Scientist: A histidine on a loop, just past a helix rich in tryptophan, marks this site on the bacterial twitching motility protein PilT. The binder is a nanobody, and both chains are numbered sequentially.

The target is: MILLDTHTWVWWLTHPEKVSLSAQQTIKQATKEGEVGISAISCWEVAMLVAKGRLGFSVDVEAWVEKALSLGEMKLLELTPQIAIRATRLPGDFHGDPADRFLISTAMTHGIVLVTKDEAIHKYPHCRSIW

The starting nanobody is: QVQLQESGGGLVQPGGSLRLSCAASGSISSLSTVGWYRQDPGKGRELVALIQSVGTELYAGSVKGRFTISRDNAKNTVYLEMSSLKPEDTAVYYCNALRSGDGFSYREFWGQGTQVTVSS

In silico complex, binder last:
């Protein structure tokens, strides 16, 4: 199973050409196996980007999220109390925003790779990531 | 300005097959996605399948294994091959396309729809 970060998830569905070739291949293979994970925090991030005017859809964001999760049989990964608490206790130094900490905590808790362009996450040695 | 024209709908018995076509007035290679939605009367449109500019095919769980989406760039046409059709597949099928812009922006285009009816 893989986990997409929020930008990768949106780009995959709307701007797939902006996703790196390596990430595209990984997502394609995971899609065939029904092993693409989306965090509940990414649903919140999409809604926040819409609210701030940084992202716009032709439909309401709730409708977009529902349809986006239905494609490719994506698995919604819950923000459990364990994941939320672990996000405050990440080993080593990570100076990312709260959403990045939740995504890292989710990936580490499930033992899965995080697909992200974010260089700070790539430099973080305790979370496997690809781009 | 992209115009989308669907064809291939009709009446078919359960277990039957149909092929839908979506012809674009412009180059489909410039579109980030082309796909199919369907709609029952009184309900919202449901995404059925899409094909991305990068070649990936994505399907709703309800049609995976029964429907196949494909594209022919030379004919500016996208196809939906539907097999093992069920009464619940009865709907108006709409072609949809996205053209990506800067950042997260995009333009969306819709066809007029074609009726598919699965009944004994």
């Amino acid at each position: 199973m893989i986990l997409l970060d929020t930008h990768t998830w949106v780009w995959w569905l709307t701007h797939p050409e902006k996703v790196s070739l390596s990430a595209q291949q990984t997502i394609k293979q995971a899609t065939k196996e029904g092993e693409v994970g989306i965090s509940a925090i990414s649903c919140w991030e999409v809604a926040m980007l819409v609210a701030k005017g940084r992202l716009g859809f032709s439909v309401d964001v709730e409708a977009w999220v529902e349809k986006a999760l239905s494609l490719g049989e994506m698995k919604l990964l819950e923000l459990t109390p364990q994941i939320a608490i672990r996000a405050t206790r990440l080993p080593g130094d990570f100076h990312g925003d709260p959403a990045d900490r939740f995504l890292i905590s989710t990936a580490m808790t499930h033992g899965i790779v995080l697909v992200t362009k974010d260089e700070a996450i790539h430099k973080y040695p305790h979370c496997r990531s690809i781009w | 300005q992209v115009q989308l024209q669907e064809s291939g709908g009709g009446l078919v018995q359960p277990g039957g097959s149909l092929r839908l076509s979506c012809a674009a007035s412009g180059s489909i290679s410039s579109l980030s996605t082309v796909g199919w939605y369907r709609q029952d009367p009184g309900k919202g449109r449901e995404l059925v399948a899409l094909i991305q500019s990068v070649g990936t095919e994505l399907y709703a769980g309800s049609v995976k294994g029964r429907f196949t989406i494909s594209r022919d760039n030379a004919k500016n046409t996208v196809y939906l091959e539907m097999s093992s059709l069920k009464p619940e597949d009865t709907a108006v099928y709409y072609c949809n396309a996205l053209r990506s812009g800067d950042g997260f922006s995009y333009r969306e285009f819709w066809g007029q729809g074609t009726q598919v009816t699965v009944s004994s």

Colleague: That histidine is the target's His15, which faces the binder's CDR3, while CDR2 covers target Trp12. All structures and binding changes here are computed, with nothing measured. Each round is compared with the baseline, the best design so far.

Scientist: The first round pairs G103S with F104P in CDR3. Gly103 hydrogen-bonds through its backbone to target His15 and Lys18, and Phe104 rests against target His7, Val10, Trp11 and Leu55. What's the predicted verdict?

Colleague: Much weaker binding, with no reliable placement on the target. Proline removes the aromatic ring and restricts the backbone, while serine may crowd the loop. Either could be responsible.

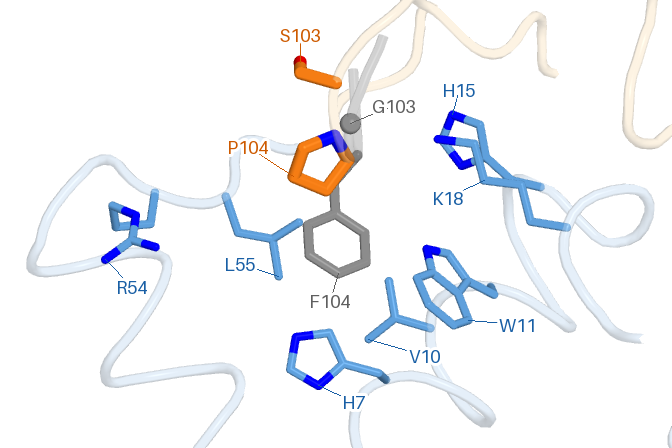
G103S and F104P near target His7, Trp11 and His15, with old side chains gray, new ones orange and target residues blue. Each close-up shows one of several predicted models, with close polar atoms joined by dashes; some don't hold up in repeat predictions, and the text doesn't count them.

Scientist: Is modelled binding worse or better with F104G alone, which removes that same ring?

Colleague: Far worse, and again the complex is uncertain. Filling the largely hydrophobic pocket by target Val10, Trp11 and Leu55 appears important, though glycine may also loosen the loop.

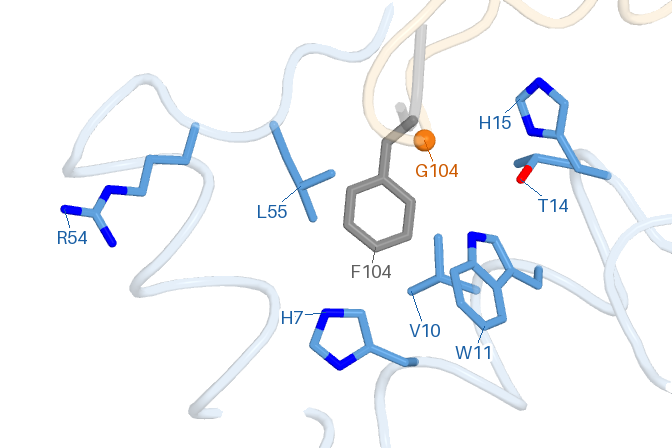
F104G beside target His7, Val10, Trp11 and Leu55.

Scientist: In CDR2, Leu58 only brushes target Trp12, Leu13, Thr31 and Leu71. How would you classify L58T?

Colleague: As affinity-reducing, by prediction. The binder shifts and Thr58 meets target Gly72. Some contacts appear, but others go, including binder Ser32's bond to target Thr14. Leucine's light hydrophobic contacts may help seat the nanobody.

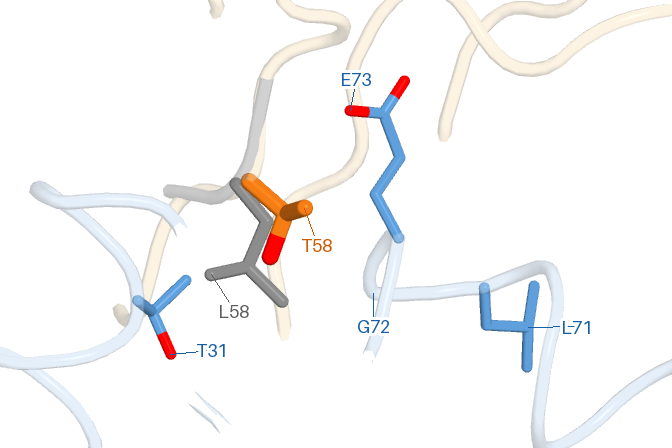
L58T near target Thr31, Leu71 and Gly72, with the old binder laid onto the new pose.

Scientist: Next come T33P in CDR1 and S53D in CDR2. Thr33 grazes target Leu13, and Ser53 grazes target Pro16 and Glu17. Does the variant lose predicted affinity?

Colleague: Yes, a great deal, and it finds no convincing pose. Aspartate could repel target Glu17, or proline could distort CDR1.

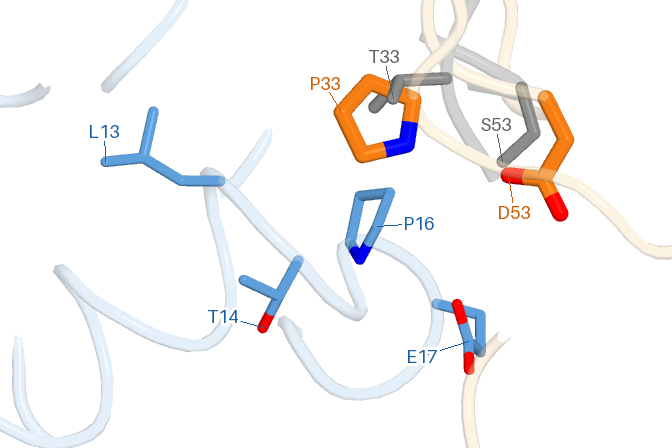
T33P and S53D near target Leu13, Pro16 and Glu17.

Scientist: Take S100Y with Y106I, both in CDR3. Ser100 touches target His15 and hydrogen-bonds to Glu17, while Tyr106 lies against target Thr14 and Phe57. Would dropping this pair mean missing a better binder?

Colleague: No, computed binding falls sharply, leaving no dependable complex. Tyrosine may be too large for the serine's place, and isoleucine lacks a flat ring to set against target Phe57.

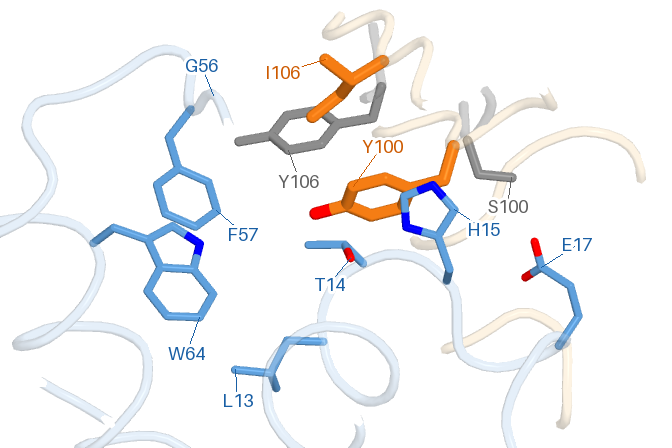
S100Y and Y106I near target His15, Glu17 and Phe57, with the variant laid onto the earlier pose.

Scientist: Gln52 in CDR2 contacts target Trp12 and Pro16 and hydrogen-bonds to the Trp12 backbone. What's the verdict on Q52L?

Colleague: Stronger predicted binding, so it becomes the baseline. Leu52 gives up the hydrogen bond but stays against both rings, whose nonpolar faces probably suit leucine better than an amide. CDR3 also gains contacts: Gly101 with target Lys18, Gly103 with target Trp11, and Phe104 with target Leu49.

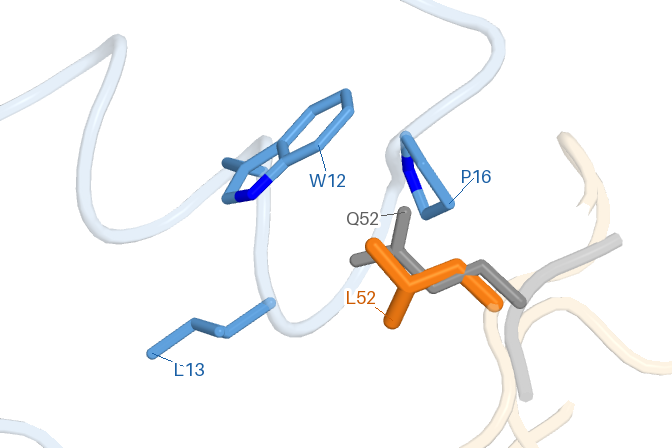
Q52L beside target Trp12, Leu13 and Pro16.

Scientist: Binder Gly103 now makes backbone hydrogen bonds to target Trp11, His15 and Lys18. Is binding worse or better with G103L?

Colleague: Far worse in the prediction. Those bonds vanish, and Leu103 only skims target His15. The loop probably needs glycine's small size or flexibility to bring its backbone so close.

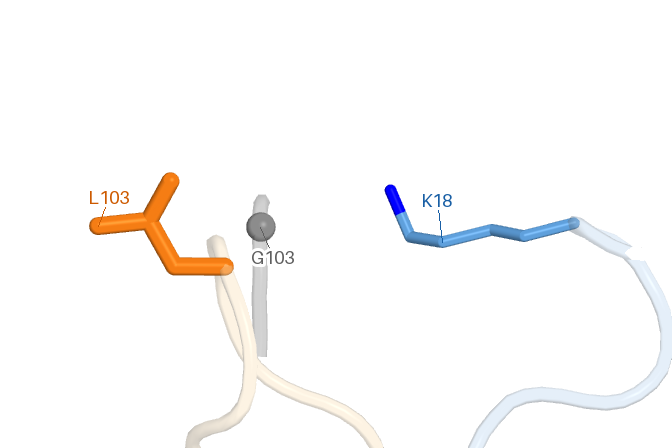
G103L near target Lys18.

Scientist: Binder Phe104 sits among target His7, Val10, Trp11, Leu49 and Leu55. How do you classify F104M?

Colleague: It is predicted to reduce affinity, though less than glycine does. Met104 keeps target His7, Val10 and Leu55 but loses Trp11 and Leu49. A slender, flexible chain seems to fill the pocket less fully.

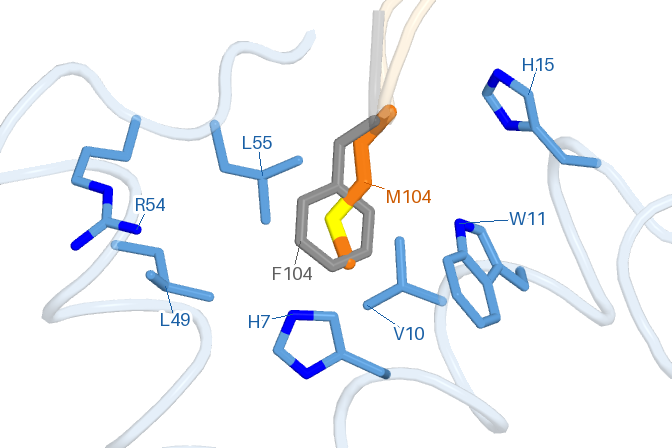
F104M among target His7, Val10, Trp11, Leu49 and Leu55.

Scientist: Leu31 in CDR1 has no lasting contact with the target. Does L31K cost affinity?

Colleague: Yes, the computed loss is large. Lys31 has no lasting contact either, but neighboring Ser32 loses its hydrogen bond to the backbone of target Thr14. The effect may run through the shape of CDR1.

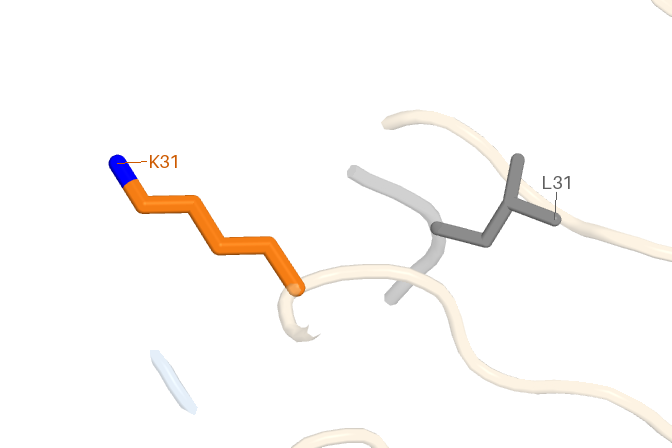
L31K, with the old binder laid onto the new pose and no target residue close enough to draw.

Scientist: Leu98 in CDR3 leans on target Thr14. Would I miss a better binder by skipping L98E?

Colleague: No, expected binding declines steeply, with no trustworthy pose. A carboxylate in this sheltered spot would probably shed water without finding a good partner.

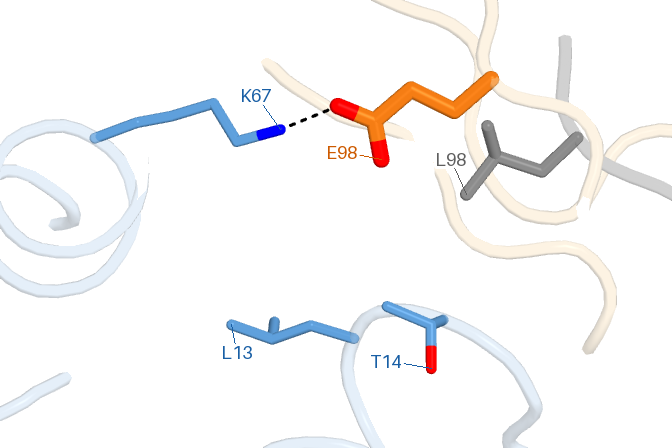
L98E near target Leu13, Thr14 and Lys67.

Scientist: Back at binder Leu31, which stays off the target, what's the verdict on L31I?

Colleague: Much weaker predicted binding. Ile31 also stays clear, and binder Gly103 loses its bond to target Trp11 while other contacts appear. The contacts don't readily explain so large a drop. Since both lysine and isoleucine fare badly, leucine's particular shape may support the loop.

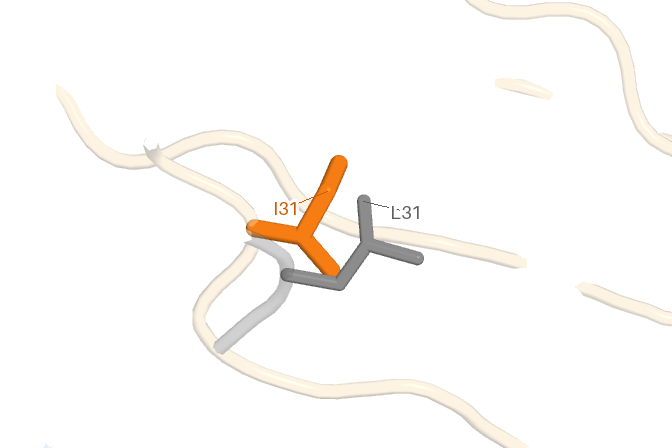
L31I, with no target residue close enough to draw.

Scientist: Binder Ser32 hydrogen-bonds to the target's Thr14 backbone, and binder Ser53 lightly meets target Pro16 and Glu17. Is the prediction worse or better with S32N and S53L?

Colleague: Far worse, without a credible docked arrangement. Both replacements add bulk close to the target, so crowding is plausible, but I can't assign it to either one.

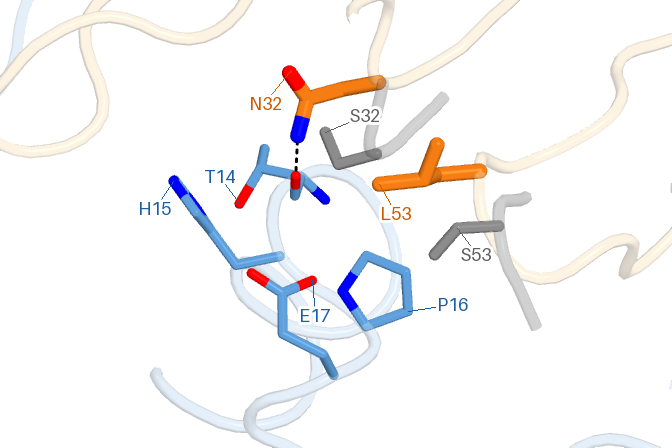
S32N and S53L near target Thr14, Pro16 and Glu17.

Scientist: Now consider T33S with Y106F. Binder Thr33 brushes target Leu13, Thr14 and Pro16. Binder Tyr106 contacts target Thr14, His15 and Phe57 and hydrogen-bonds to the Gly56 backbone. How does this pair classify?

Colleague: As affinity-reducing in the model. Ser33 grazes only target Leu13. Phe106 keeps target Thr14 and Phe57 but loses His15 and the hydrogen bond. The missing tyrosine hydroxyl may matter, as may the missing threonine methyl.

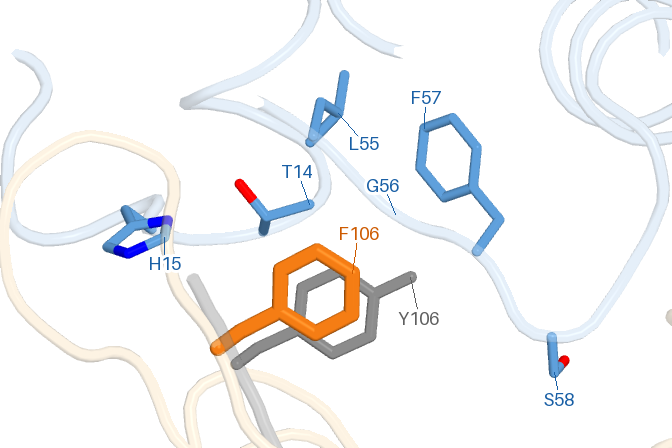
Y106F near target Thr14, His15, Gly56 and Phe57.

Scientist: T33K changes that same lightly touching threonine, and comes with G101E. Binder Gly101 bonds through its backbone to target His15 and Lys18. Is affinity lost?

Colleague: Yes, heavily by prediction, and no clear pose emerges. Either long, charged side chain could be hard to accommodate beside the target's His15 loop.

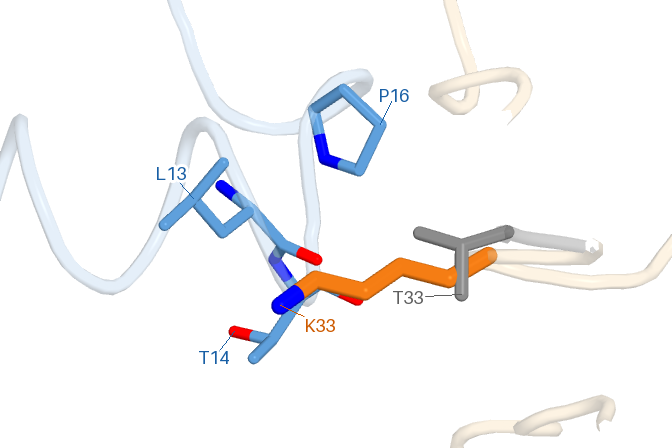
T33K near target Leu13, Thr14 and Pro16, with the variant laid onto the earlier pose.

Scientist: G101L changes that glycine too, while F104L replaces the ring in the pocket by target Trp11. Would dropping this pair mean missing a better binder?

Colleague: No, it is predicted to bind about the same, so the baseline stays. Leu101 keeps the backbone bond to target His15 but loses Lys18. Leu104 retains target His7, Val10, Trp11 and Leu55, losing Leu49. In this pairing, at least, neither the glycine nor the ring is essential. Unlike methionine, leucine still reaches Trp11, which may help.

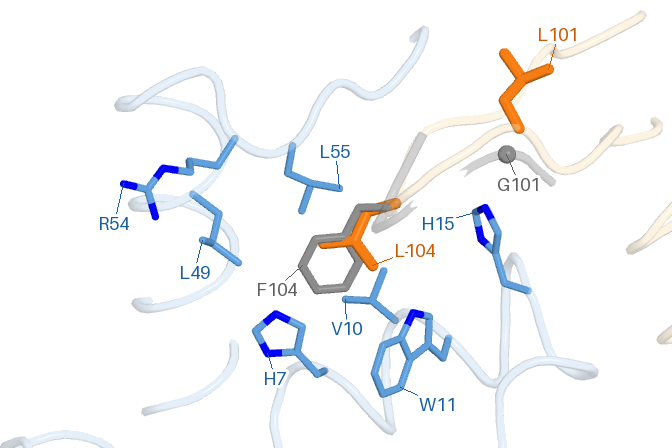
G101L and F104L near target His7, Trp11, His15 and Leu55.

Scientist: Glu57 in CDR2 has no persistent target contact, and Asp102 in CDR3 just reaches target Lys18. What's the verdict on E57S with D102Q?

Colleague: Stronger predicted binding, and both join Q52L in the baseline. Ser57 brushes target Thr31 and Glu73, and Gln102 still grazes Lys18. Binder Leu58 and Tyr59 gain contacts with target Glu73, and binder Tyr37 regains target Lys67, although CDR3 loses some contacts, including Tyr106's bond to target Gly56. Removing negative charge near Glu73 may let CDR2 settle closer, but neither replacement appears alone.

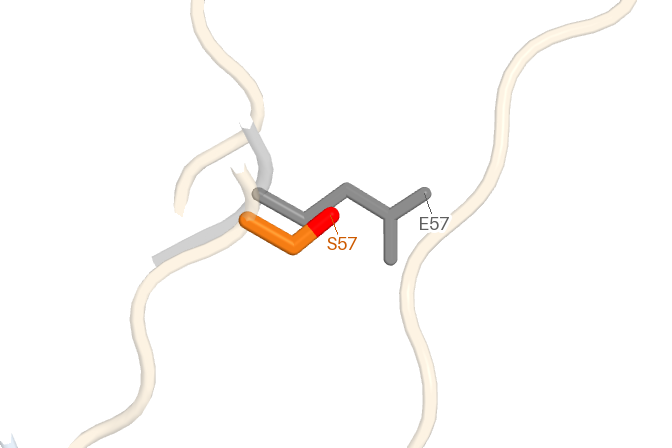
E57S, with no target residue close enough to draw.

Scientist: Binder Leu98 rests on target Thr14, and the backbone of binder Ser105 bonds to target His15. Is binding worse or better with L98Y and S105R?

Colleague: Far worse, as computed. Tyr98 touches target Thr14 and His15 and hydrogen-bonds to Trp64. Arg105 bonds to the backbone of target Gly53, and the His15 bond is gone. Meanwhile binder Leu52 loses target Pro16, and binder Val54 loses target Gln24. The larger side chains may win local contacts at the expense of the overall fit.

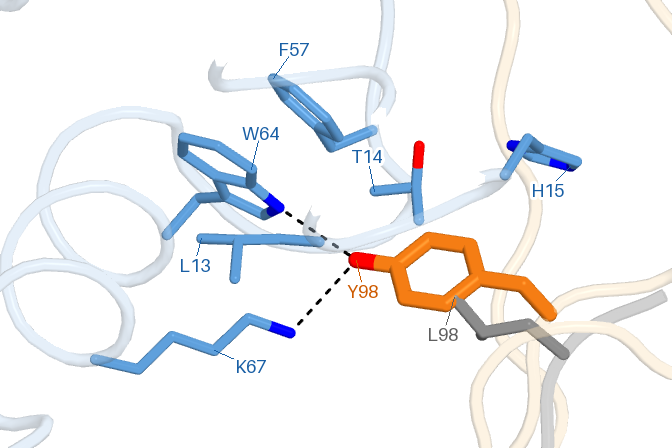
L98Y near target Thr14, His15 and Trp64.

Scientist: Which design comes out best overall?

Colleague: The one carrying Q52L, E57S and D102Q. It is predicted to bind far better than the start, with a confidently modelled interface.

Its sequence is: QVQLQESGGGLVQPGGSLRLSCAASGSISSLSTVGWYRQDPGKGRELVALILSVGTSLYAGSVKGRFTISRDNAKNTVYLEMSSLKPEDTAVYYCNALRSGQGFSYREFWGQGTQVTVSS

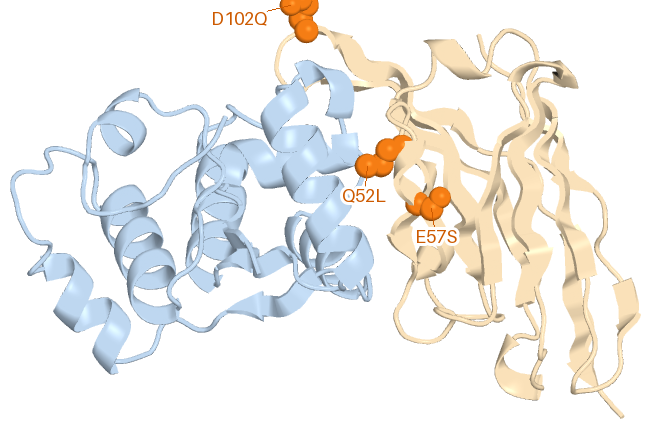
The final complex, with the target pale blue, the binder pale orange and side chains that differ from the start as orange spheres.

Scientist: So what does this target want from a binder?

Colleague: The predictions favor hydrophobic side chains at the main points of contact. Binder position 104 wants phenylalanine in the pocket by target His7, Val10, Trp11 and Leu55, with leucine tolerated alongside G101L. Leu52 suits target Trp12 and Pro16, Leu98 suits target Thr14, and Leu58 suits target Leu71 and Glu73.

Around target His15, they favor a close-fitting CDR3 backbone with glycine at 103. The best design also keeps Ser32, Ser100, Ser105 and Tyr106 for hydrogen bonds, and has neutral residues at 57 and 102, though these positions change only in pairs.

The predictions argue against emptying the pocket, adding bulk at binder position 103, putting an acid at 98 or replacing Leu31, which appears to matter even without touching the target.